Design review: a nanobody against an ABM domain-containing protein

The target was an ABM domain-containing protein from Pseudomonadota.

Target sequence: MIKLAIRKVRPGQEDALRKWMAELNRRSAEVRETFAQEGVRHEQAYLLKTADGPVLIYAMEAADHARASSMFRNSTLSIDQEHKHIMAQVLAEPANAELLYDCTAGPGPC

Starting nanobody, numbered sequentially along the chain: QVQLQESGGGLVQAGGSLRLSCAASGNISSIDSMGWYRQAPGKEREFVAAITSRGFTLYADSVKGRFTISRDNAKNTVYLQMNSLKPEDTAVYYCASGALKYWGQGTQVTVSS

Predicted starting complex, target first:
């Protein structure tokens, strides 16, 4: 299942966000380690510029998002602790996305 | 438990420099990152700079290019080198752990024009 998280980026923190995402790309072995711990299959982050300021769109594919969130929250891996700290300084309060349509490629109705 | 102790604050003229230190002691193996925050009179506490356990640094936009955070793991100490100081940098500066669970008592920095 794919889940989106949409969060405003604090003014002046776009470059810090870009630098941290580049750090994640460089540390891909550590990222894959936390993915295995959390049950995450795929993750993407997009920076969207809007009239009301920059927005981060975080897309994550996992079978059990509640478990993935719990494992991340309780993680002792260095990259997860760093990620929590950095994102707390870079992002404003979270916003929810409303799921309107959800269909997989398998047989049967949506 | 972790104790954080700031030092290096004081009075400096605009354009001057100061170096703040934050020494950590106690169960420091539980600290993943450390940072600096500041609070001016009548304002909310604001983020200044942070350094993670692996050395990634983050700065508030207002201090980028003027302030440098660094870490000496052998001394369990984090430093904030503050250059080109402005009157608007006047505040109490606090050291904190990355989880913001542990805070120092604060050190006053005053920048005169």
């Amino acid at each position: 299942m794919i889940k989106l998280a949409i969060r405003k980026v604090r003014p002046g923190q776009e470059d810090a966000l870009r630098k941290w995402m580049a750090e994640l790309n460089r540390r891909s072995a550590e990222v894959r380690e936390t993915f295995a711990q959390e049950g995450v299959r795929h993750e993407q982050a997009y920076l969207l510029k809007t009239a009301d300021g920059p927005v981060l769109i975080y897309a994550m594919e996992a079978a059990d998002h509640a478990r993935a969130s719990s494992m991340f929250r309780n993680s002792t891996l260095s990259i997860d602790q760093e990620h929590k700290h950095i994102m707390a300084q870079v992002l404003a309060e979270p916003a929810n996305a409303e799921l309107l349509y959800d269909c997989t490629a398998g047989p049967g109705p949506c | 438990q972790v104790q954080l102790q700031e030092s290096g604050g004081g009075l400096v003229q605009a354009g001057g420099s100061l170096r703040l230190s934050c020494a950590a002691s106690g169960n420091i193996s539980s600290i993943d990152s450390m940072g600096w925050y500041r609070q001016a009179p009548g304002k909310e506490r604001e983020f200044v700079a942070a350094i993670t356990s692996r050395g990634f640094t983050l700065y508030a936009d207002s201090v980028k290019g003027r302030f440098t955070i660094s870490r000496d793991n052998a001394k369990n100490t984090v430093y904030l080198q503050m250059n080109s100081l402005k009157p608007e940098d006047t505040a109490v500066y606090y050291c904190a752990s990355g989880a913001l669970k542990y805070w120092g008592q604060g050190t006053q920095v005053t920048v005169s024009s």

All structures were computer models, and the binding effects were predicted from their interfaces, not measured.

Mutant 1. With Asp32Thr, Arg54Asp and Gly98Asn, the nanobody was predicted to bind worse than the parent sequence, initially the starting design. No reliable pose emerged. In CDR2, Arg54 had formed a salt bridge with target Glu30 and rested on Glu82, although close to the like-charged Arg27. Aspartate may have been repelled by those glutamates.

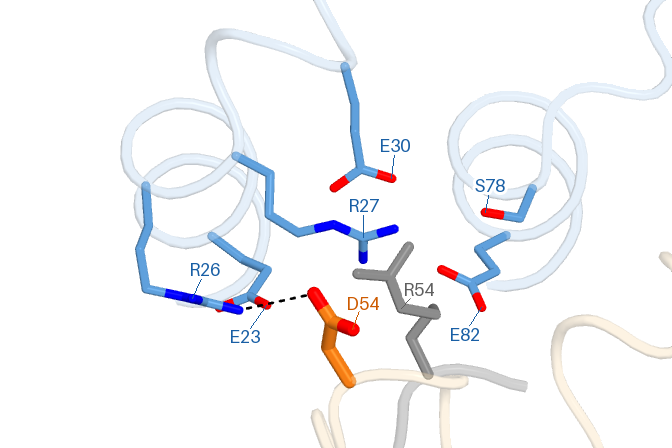
Arg54Asp near target Arg27, Glu30 and Glu82, with the old side chain gray, the new one orange and target residues blue. Each close-up shows one of several predicted models, with close polar atoms joined by dashes; the text goes by what most predictions agree on, which may be fewer bonds.

Mutant 2. The complex bearing Ser33Arg, Leu58Gln and Gly98Ala was predicted to be much looser than the parent's. Its geometry was uncertain. Ser33 in CDR1 had hydrogen-bonded to target His85, and Leu58 in CDR2 had covered target Ile86, Gln89 and Val90, a largely nonpolar patch that probably suited glutamine poorly.

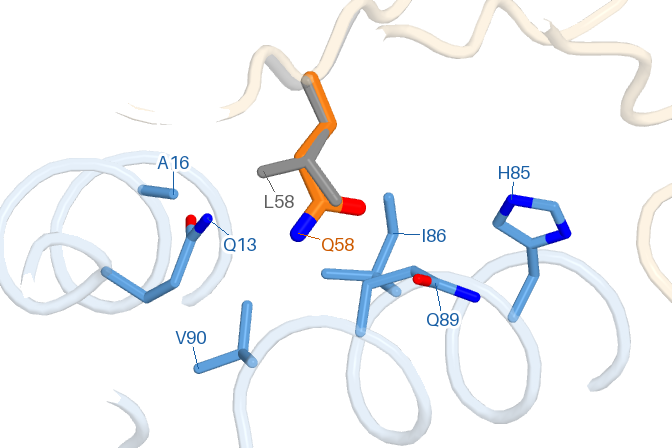
Leu58Gln, overlaid on the parent pose, near target Ile86, Gln89 and Val90.

Mutant 3. Relative to the parent sequence, Arg54Tyr, Tyr59Phe and Gly98Arg seemed to strongly disfavor complex formation in the model. No dependable placement was found. Tyr59 and the CDR3 residue Gly98 had only grazed target Gln13 and His85, respectively, so the two large incoming side chains at 54 and 98 were plausible suspects.

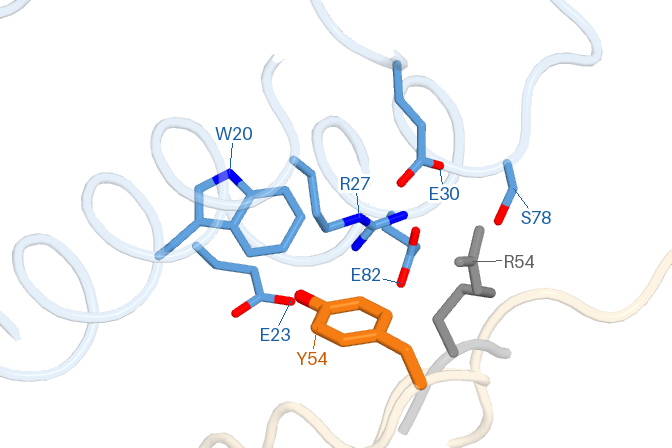
Arg54Tyr near target Arg27, Glu30 and Glu82.

Mutant 4. The predicted affinity conferred by Ser53Arg, Phe56Leu and Leu58Ile trailed the parent's by a wide margin. The pose was unresolved. In CDR2, Ser53 had hydrogen-bonded to target Ser78, while Phe56 had lain against target Lys19, Trp20 and Ile86. Arginine may have been too long for the serine's site.

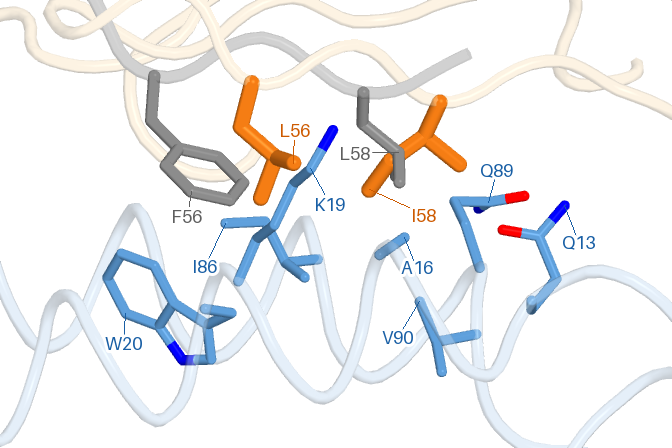
Leu58Ile and Phe56Leu near target Lys19, Trp20, Ile86 and Gln89.

Mutant 5. With Asp32Phe, Arg54Ser, Leu58Val and Gly98Pro, predicted binding was about unchanged, and the parent sequence was kept. Ser54 traded the salt bridge for hydrogen bonds to target Arg27 and Glu82, suggesting that arginine was dispensable. Phe32 added target Ser78 to the aspartate's contact with Gln81, but the shorter Val58 reached only target Ile86. Gains and losses may have cancelled.

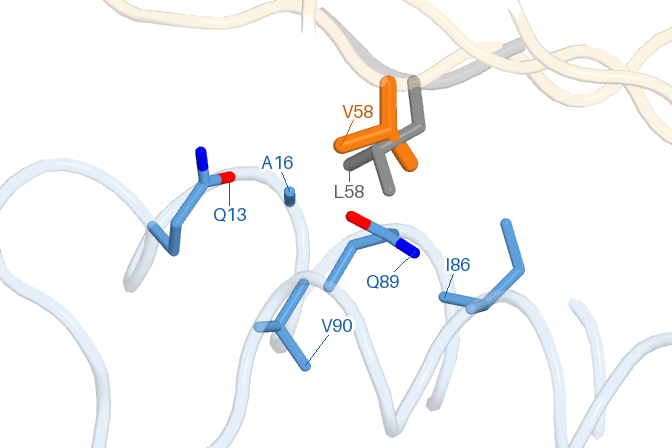
Leu58Val near target Ile86, Gln89 and Val90.

Mutant 6. The complex carrying Asp32Gln, Ser33Thr, Arg54Met and Tyr59Ile was expected to be far looser than the parent's. It had no trustworthy pose. Methionine could offer neither arginine's salt bridge nor serine's hydrogen bonds to the charged target residues around position 54, although the other replacements may also have contributed.

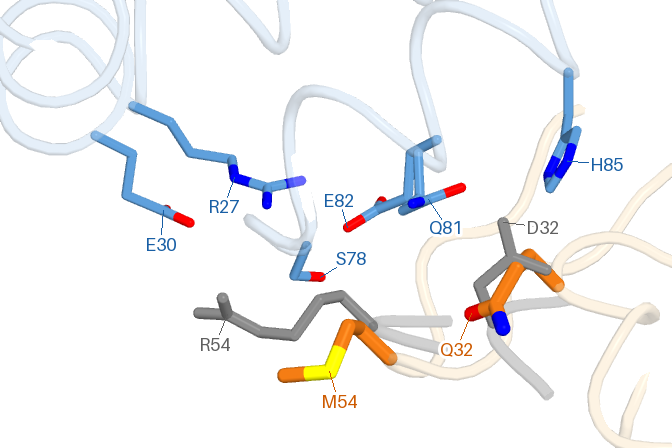
Arg54Met and Asp32Gln near target Arg27, Glu30, Gln81 and Glu82.

Mutant 7. Together, Ala50Leu, Arg54Asp, Phe56Ser and Gly98Thr were predicted to disfavor complex formation heavily against the parent sequence. The model gave no credible arrangement. Aspartate again replaced the partner of target Glu30, and serine at 56 was probably too small and polar to cover target Trp20 and Ile86.

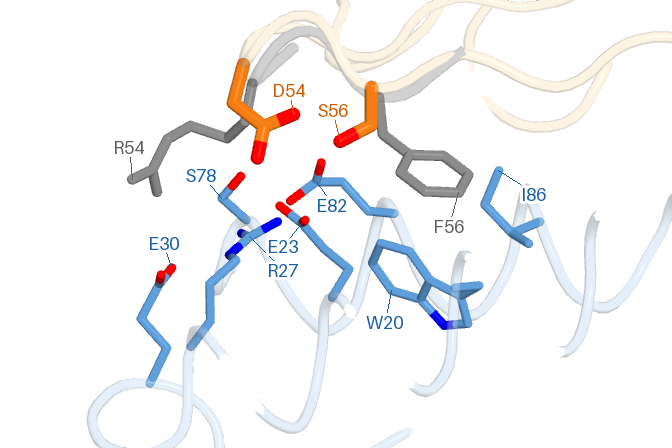
Phe56Ser and Arg54Asp, overlaid on the parent pose, near target Trp20, Glu30 and Ile86.

Mutant 8. The computed affinity with Asp32Gly, Ser33Gly, Ala50Leu and Phe56Tyr roughly equalled that of the parent sequence, which was retained. Tyr56 kept the ring's packing and added a hydrogen bond to the backbone of target Ala16. Leu50 filled space against target His85 and Ile86, and the Gly33 backbone bonded to target Glu82. Perhaps offsetting this, the old side-chain contacts at 32 and 33 disappeared, as did framework contacts with target Gly12.

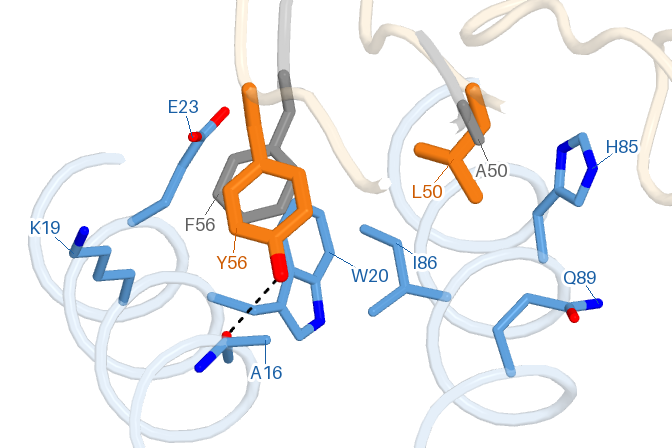
Phe56Tyr and Ala50Leu near target Ala16, Trp20, His85 and Ile86.

Mutant 9. With Arg54Tyr, Leu58Met and Gly98Asp, the nanobody was predicted to bind far worse than the parent. Methionine preserved the nonpolar character facing target Ile86 and Val90, and Arg54Tyr was shared with mutant 3. Without a settled pose, however, the contacts could not identify a cause.

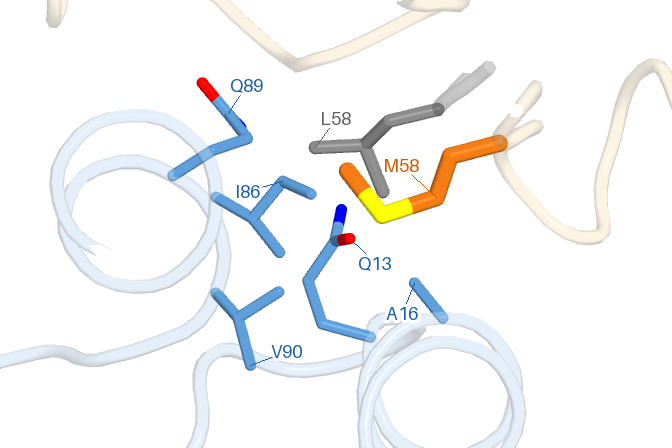
Leu58Met near target Ile86, Gln89 and Val90.

Mutant 10. The complex bearing Arg54Asn, Phe56Leu and Gly98Asn was modelled as much looser than the parent's. Its orientation was uncertain. The replacements removed both the charge paired with target Glu30 and the ring against target Trp20, and nothing showed which loss, if either, mattered.

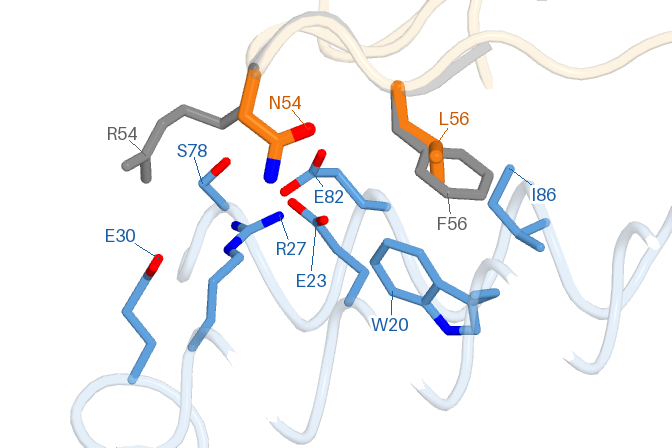
Phe56Leu and Arg54Asn, overlaid on the parent pose, near target Trp20, Glu30 and Ile86.

Mutant 11. Relative to the parent sequence, Ser33Gly, Phe56Asn and Leu58Arg seemed in the model to disfavor association sharply. No convincing pose was found. Ser33Gly had been tolerated within mutant 8, so the likelier problem was putting polar and charged groups on the two binder positions that covered target Ile86.

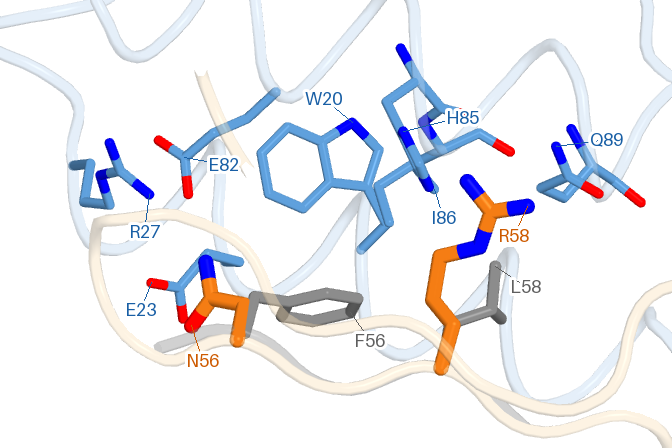
Leu58Arg and Phe56Asn, overlaid on the parent pose, near target Trp20, Ile86 and Gln89.

Mutant 12. The expected affinity with Thr52Asn, Ser53Tyr, Arg54Tyr and Leu58Ile fell far below the parent's. The complex could not be placed reliably. Thr52 had hydrogen-bonded to target Glu82 and touched Ile86, so three consecutive polar contacts in CDR2 were altered at once. Two adjacent tyrosines may have crowded that surface.

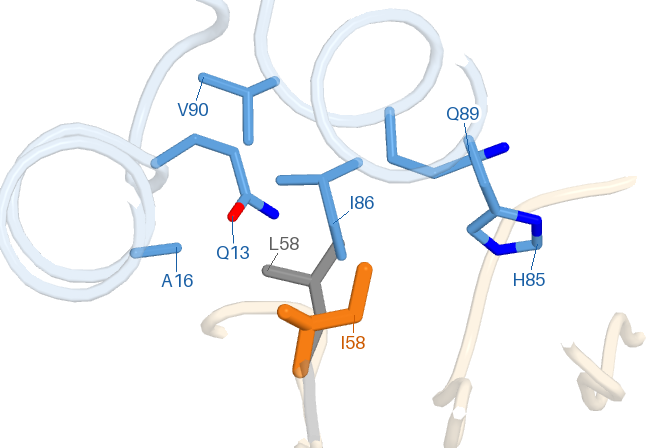
Leu58Ile, overlaid on the parent pose, near target Ile86, Gln89 and Val90.

Mutant 13. With Ser33Ile, Arg54Thr and Phe56Leu, the nanobody was predicted to bind better, and this became the parent sequence. The pose shifted. Ile33 gave up the hydrogen bond to target His85 but packed across Glu82, His85 and Ile86. Thr54 hydrogen-bonded to target Glu23 and rested on Arg27, removing the like-charge pairing along with the salt bridge. Leu56 now lay on target Lys19 and Glu23, while Thr52 left target Glu82. Since Phe56Leu had also appeared in mutants 4 and 10, the gain probably depended on the combination.

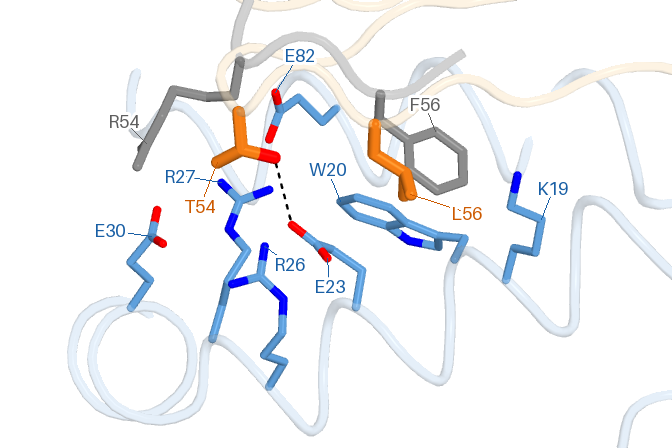
Phe56Leu and Arg54Thr near target Lys19, Trp20, Glu23 and Arg27.

Mutant 14. The complex carrying Ser30Ile, Asp32His, Gly55Asp and Gly98Asn was predicted to be tighter than the new parent's, and all four were carried forward. His32 kept the aspartate's hydrogen bond to target Ser78 and extended its packing from Ser78 and Glu82 to Gln81. Removing a negative charge beside Glu82 may have helped. Binder Ser53 gained a hydrogen bond to target Arg27, and the binder's Ala99 backbone gained one to His85. Ile30 and Asp55 made no lasting contact and Asn98 only brushed the target, leaving their roles unexplained.

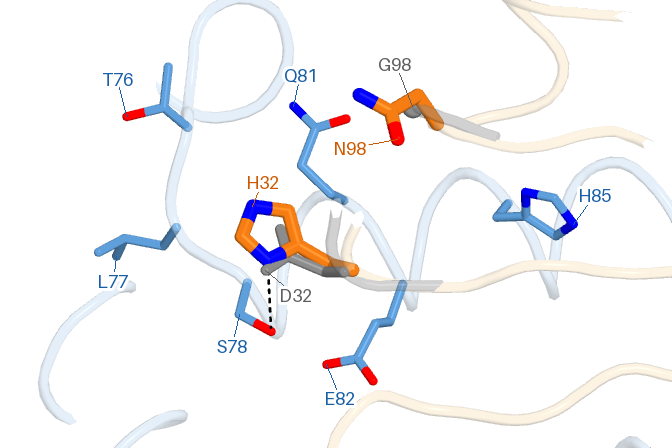
Asp32His and Gly98Asn near target Ser78, Gln81, Glu82 and His85.

Mutant 15. Against this parent sequence, Ser53Asp, Thr57Tyr and Asn98His were predicted to disfavor complex formation strongly. Ser53 had hydrogen-bonded to target Arg27, Ser78 and Glu82, whereas Asp53 held no steady contact, possibly repelled by Glu82. Tyr57 kept its backbone bond to target Lys19, and His98 gained a hydrogen bond to target Gln81, apparently too little compensation.

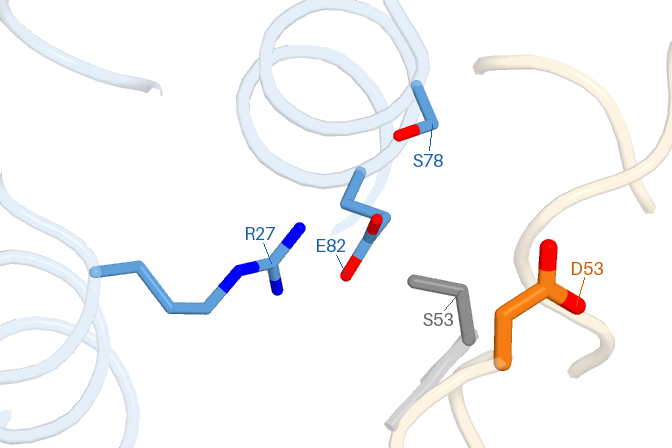
Ser53Asp near target Arg27, Ser78 and Glu82.

Mutant 16. The predicted affinity conferred by Ser53Tyr, Ala96Gln, Ser97Thr and Ala99Arg lagged far behind the parent's. No pose was dependable. Tyrosine probably could not fit the serine's hydrogen-bond network, and Arg99 introduced a positive charge where alanine had touched target Lys84.

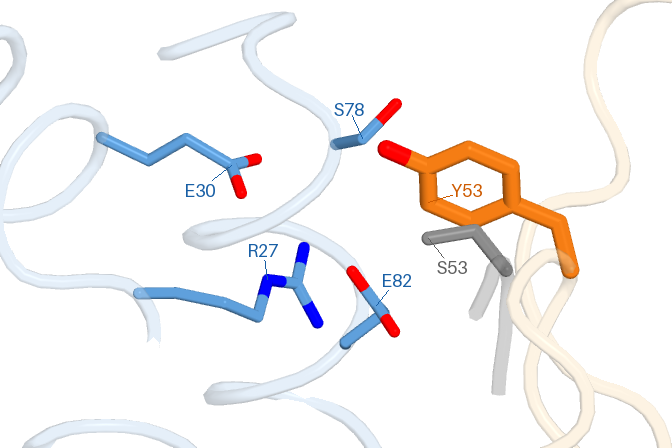
Ser53Tyr near target Arg27, Ser78 and Glu82.

Mutant 17. With Tyr59Gln, Ser97Thr, Ala99Ser and Leu100Arg, the nanobody was expected to bind worse than the parent. Ser99 retained the backbone bond to target His85 but lost the packing on Lys84, and Arg100 lay on target Gln89 where leucine had covered His85. Positions 59 and 97 stayed marginal, so reduced nonpolar contact from CDR3 was a plausible cause.

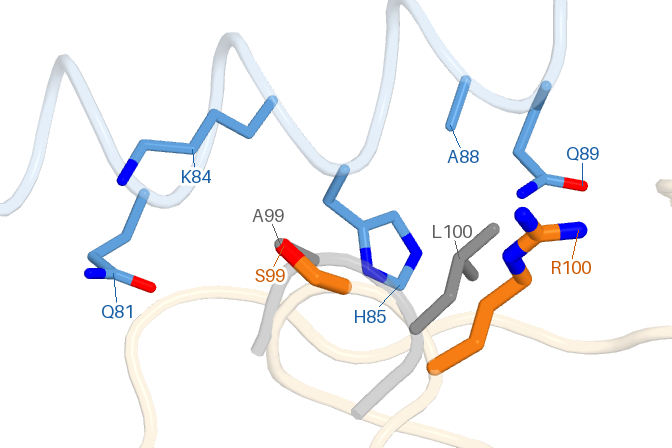
Ala99Ser and Leu100Arg near target Lys84, His85 and Gln89.

Mutant 18. The complex bearing Ser53Ala, Leu56Phe, Leu58Ile and Tyr59Phe was computed to be much looser than the parent's. Ile58 kept leucine's contacts with target Ala16, Lys19 and Ile86, and Phe56 added target Trp20. However, Ala53 lost all the serine's hydrogen bonds, and Thr54 lost its bond to target Glu23. Since even small, neutral alanine did not sustain the network, the hydroxyl itself probably mattered.

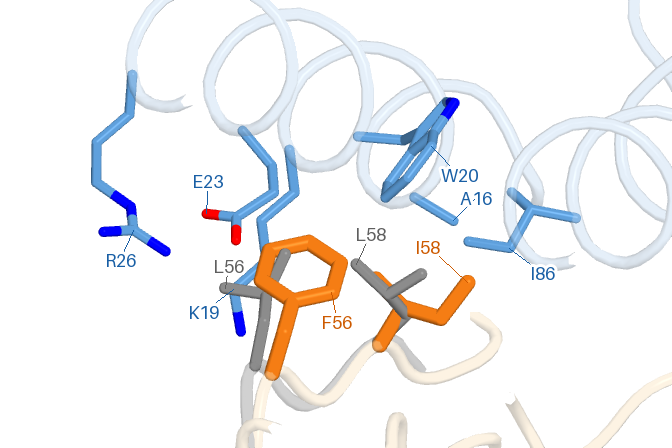
Leu58Ile and Leu56Phe near target Ala16, Lys19, Trp20 and Ile86.

The best design overall was mutant 14, which combined Ser30Ile, Asp32His, Ser33Ile, Arg54Thr, Gly55Asp, Phe56Leu and Gly98Asn. It was predicted to bind far better than the start, with moderate confidence in its interface.

Final sequence: QVQLQESGGGLVQAGGSLRLSCAASGNISIIHIMGWYRQAPGKEREFVAAITSTDLTLYADSVKGRFTISRDNAKNTVYLQMNSLKPEDTAVYYCASNALKYWGQGTQVTVSS

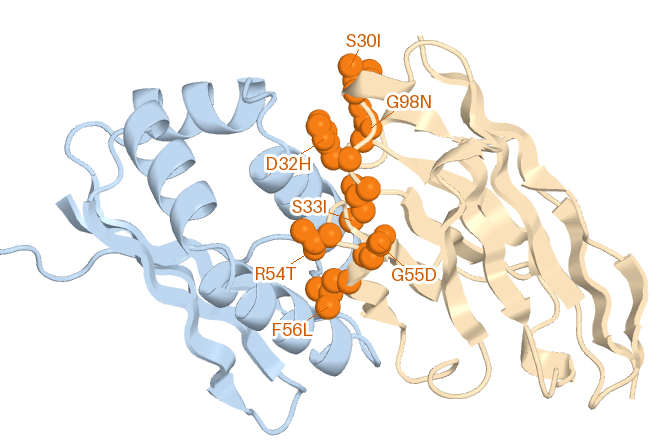
The whole final complex, with the target pale blue, the binder pale orange and side chains that differ from the start as orange spheres.

The predictions favored a binder spanning two largely helical stretches of the target, Asp15 to Arg27 and Ser78 to Gln89. At the charged junction between them, they favored small hydroxyl side chains: Ser53 bonding to target Arg27, Ser78 and Glu82, and Thr54 bonding to target Glu23. Around these, they favored nonpolar packing, with Ile33 on target His85 and Ile86, Leu56 on Lys19 and Glu23, Leu58 on Ala16, Lys19 and Ile86, and Ala99 and Leu100 on Lys84 and His85. Binder His32 covered target Ser78, Gln81 and Glu82, and Thr52 met target Trp20. The framework also took part, with Tyr37 on target His85 and Gln89, Phe47 on Gln13 and Gln89, Asp61 on Gly12, and Lys64 forming a salt bridge to Asp15.

The predictions argued against replacing binder Ser53, placing acidic or aromatic residues at 54, introducing small polar residues at 56, and putting arginine at 99 or 100. Every mutant that altered Leu58 at best tied its parent. Because replacements were always made in groups, these preferences remained inferences about combinations.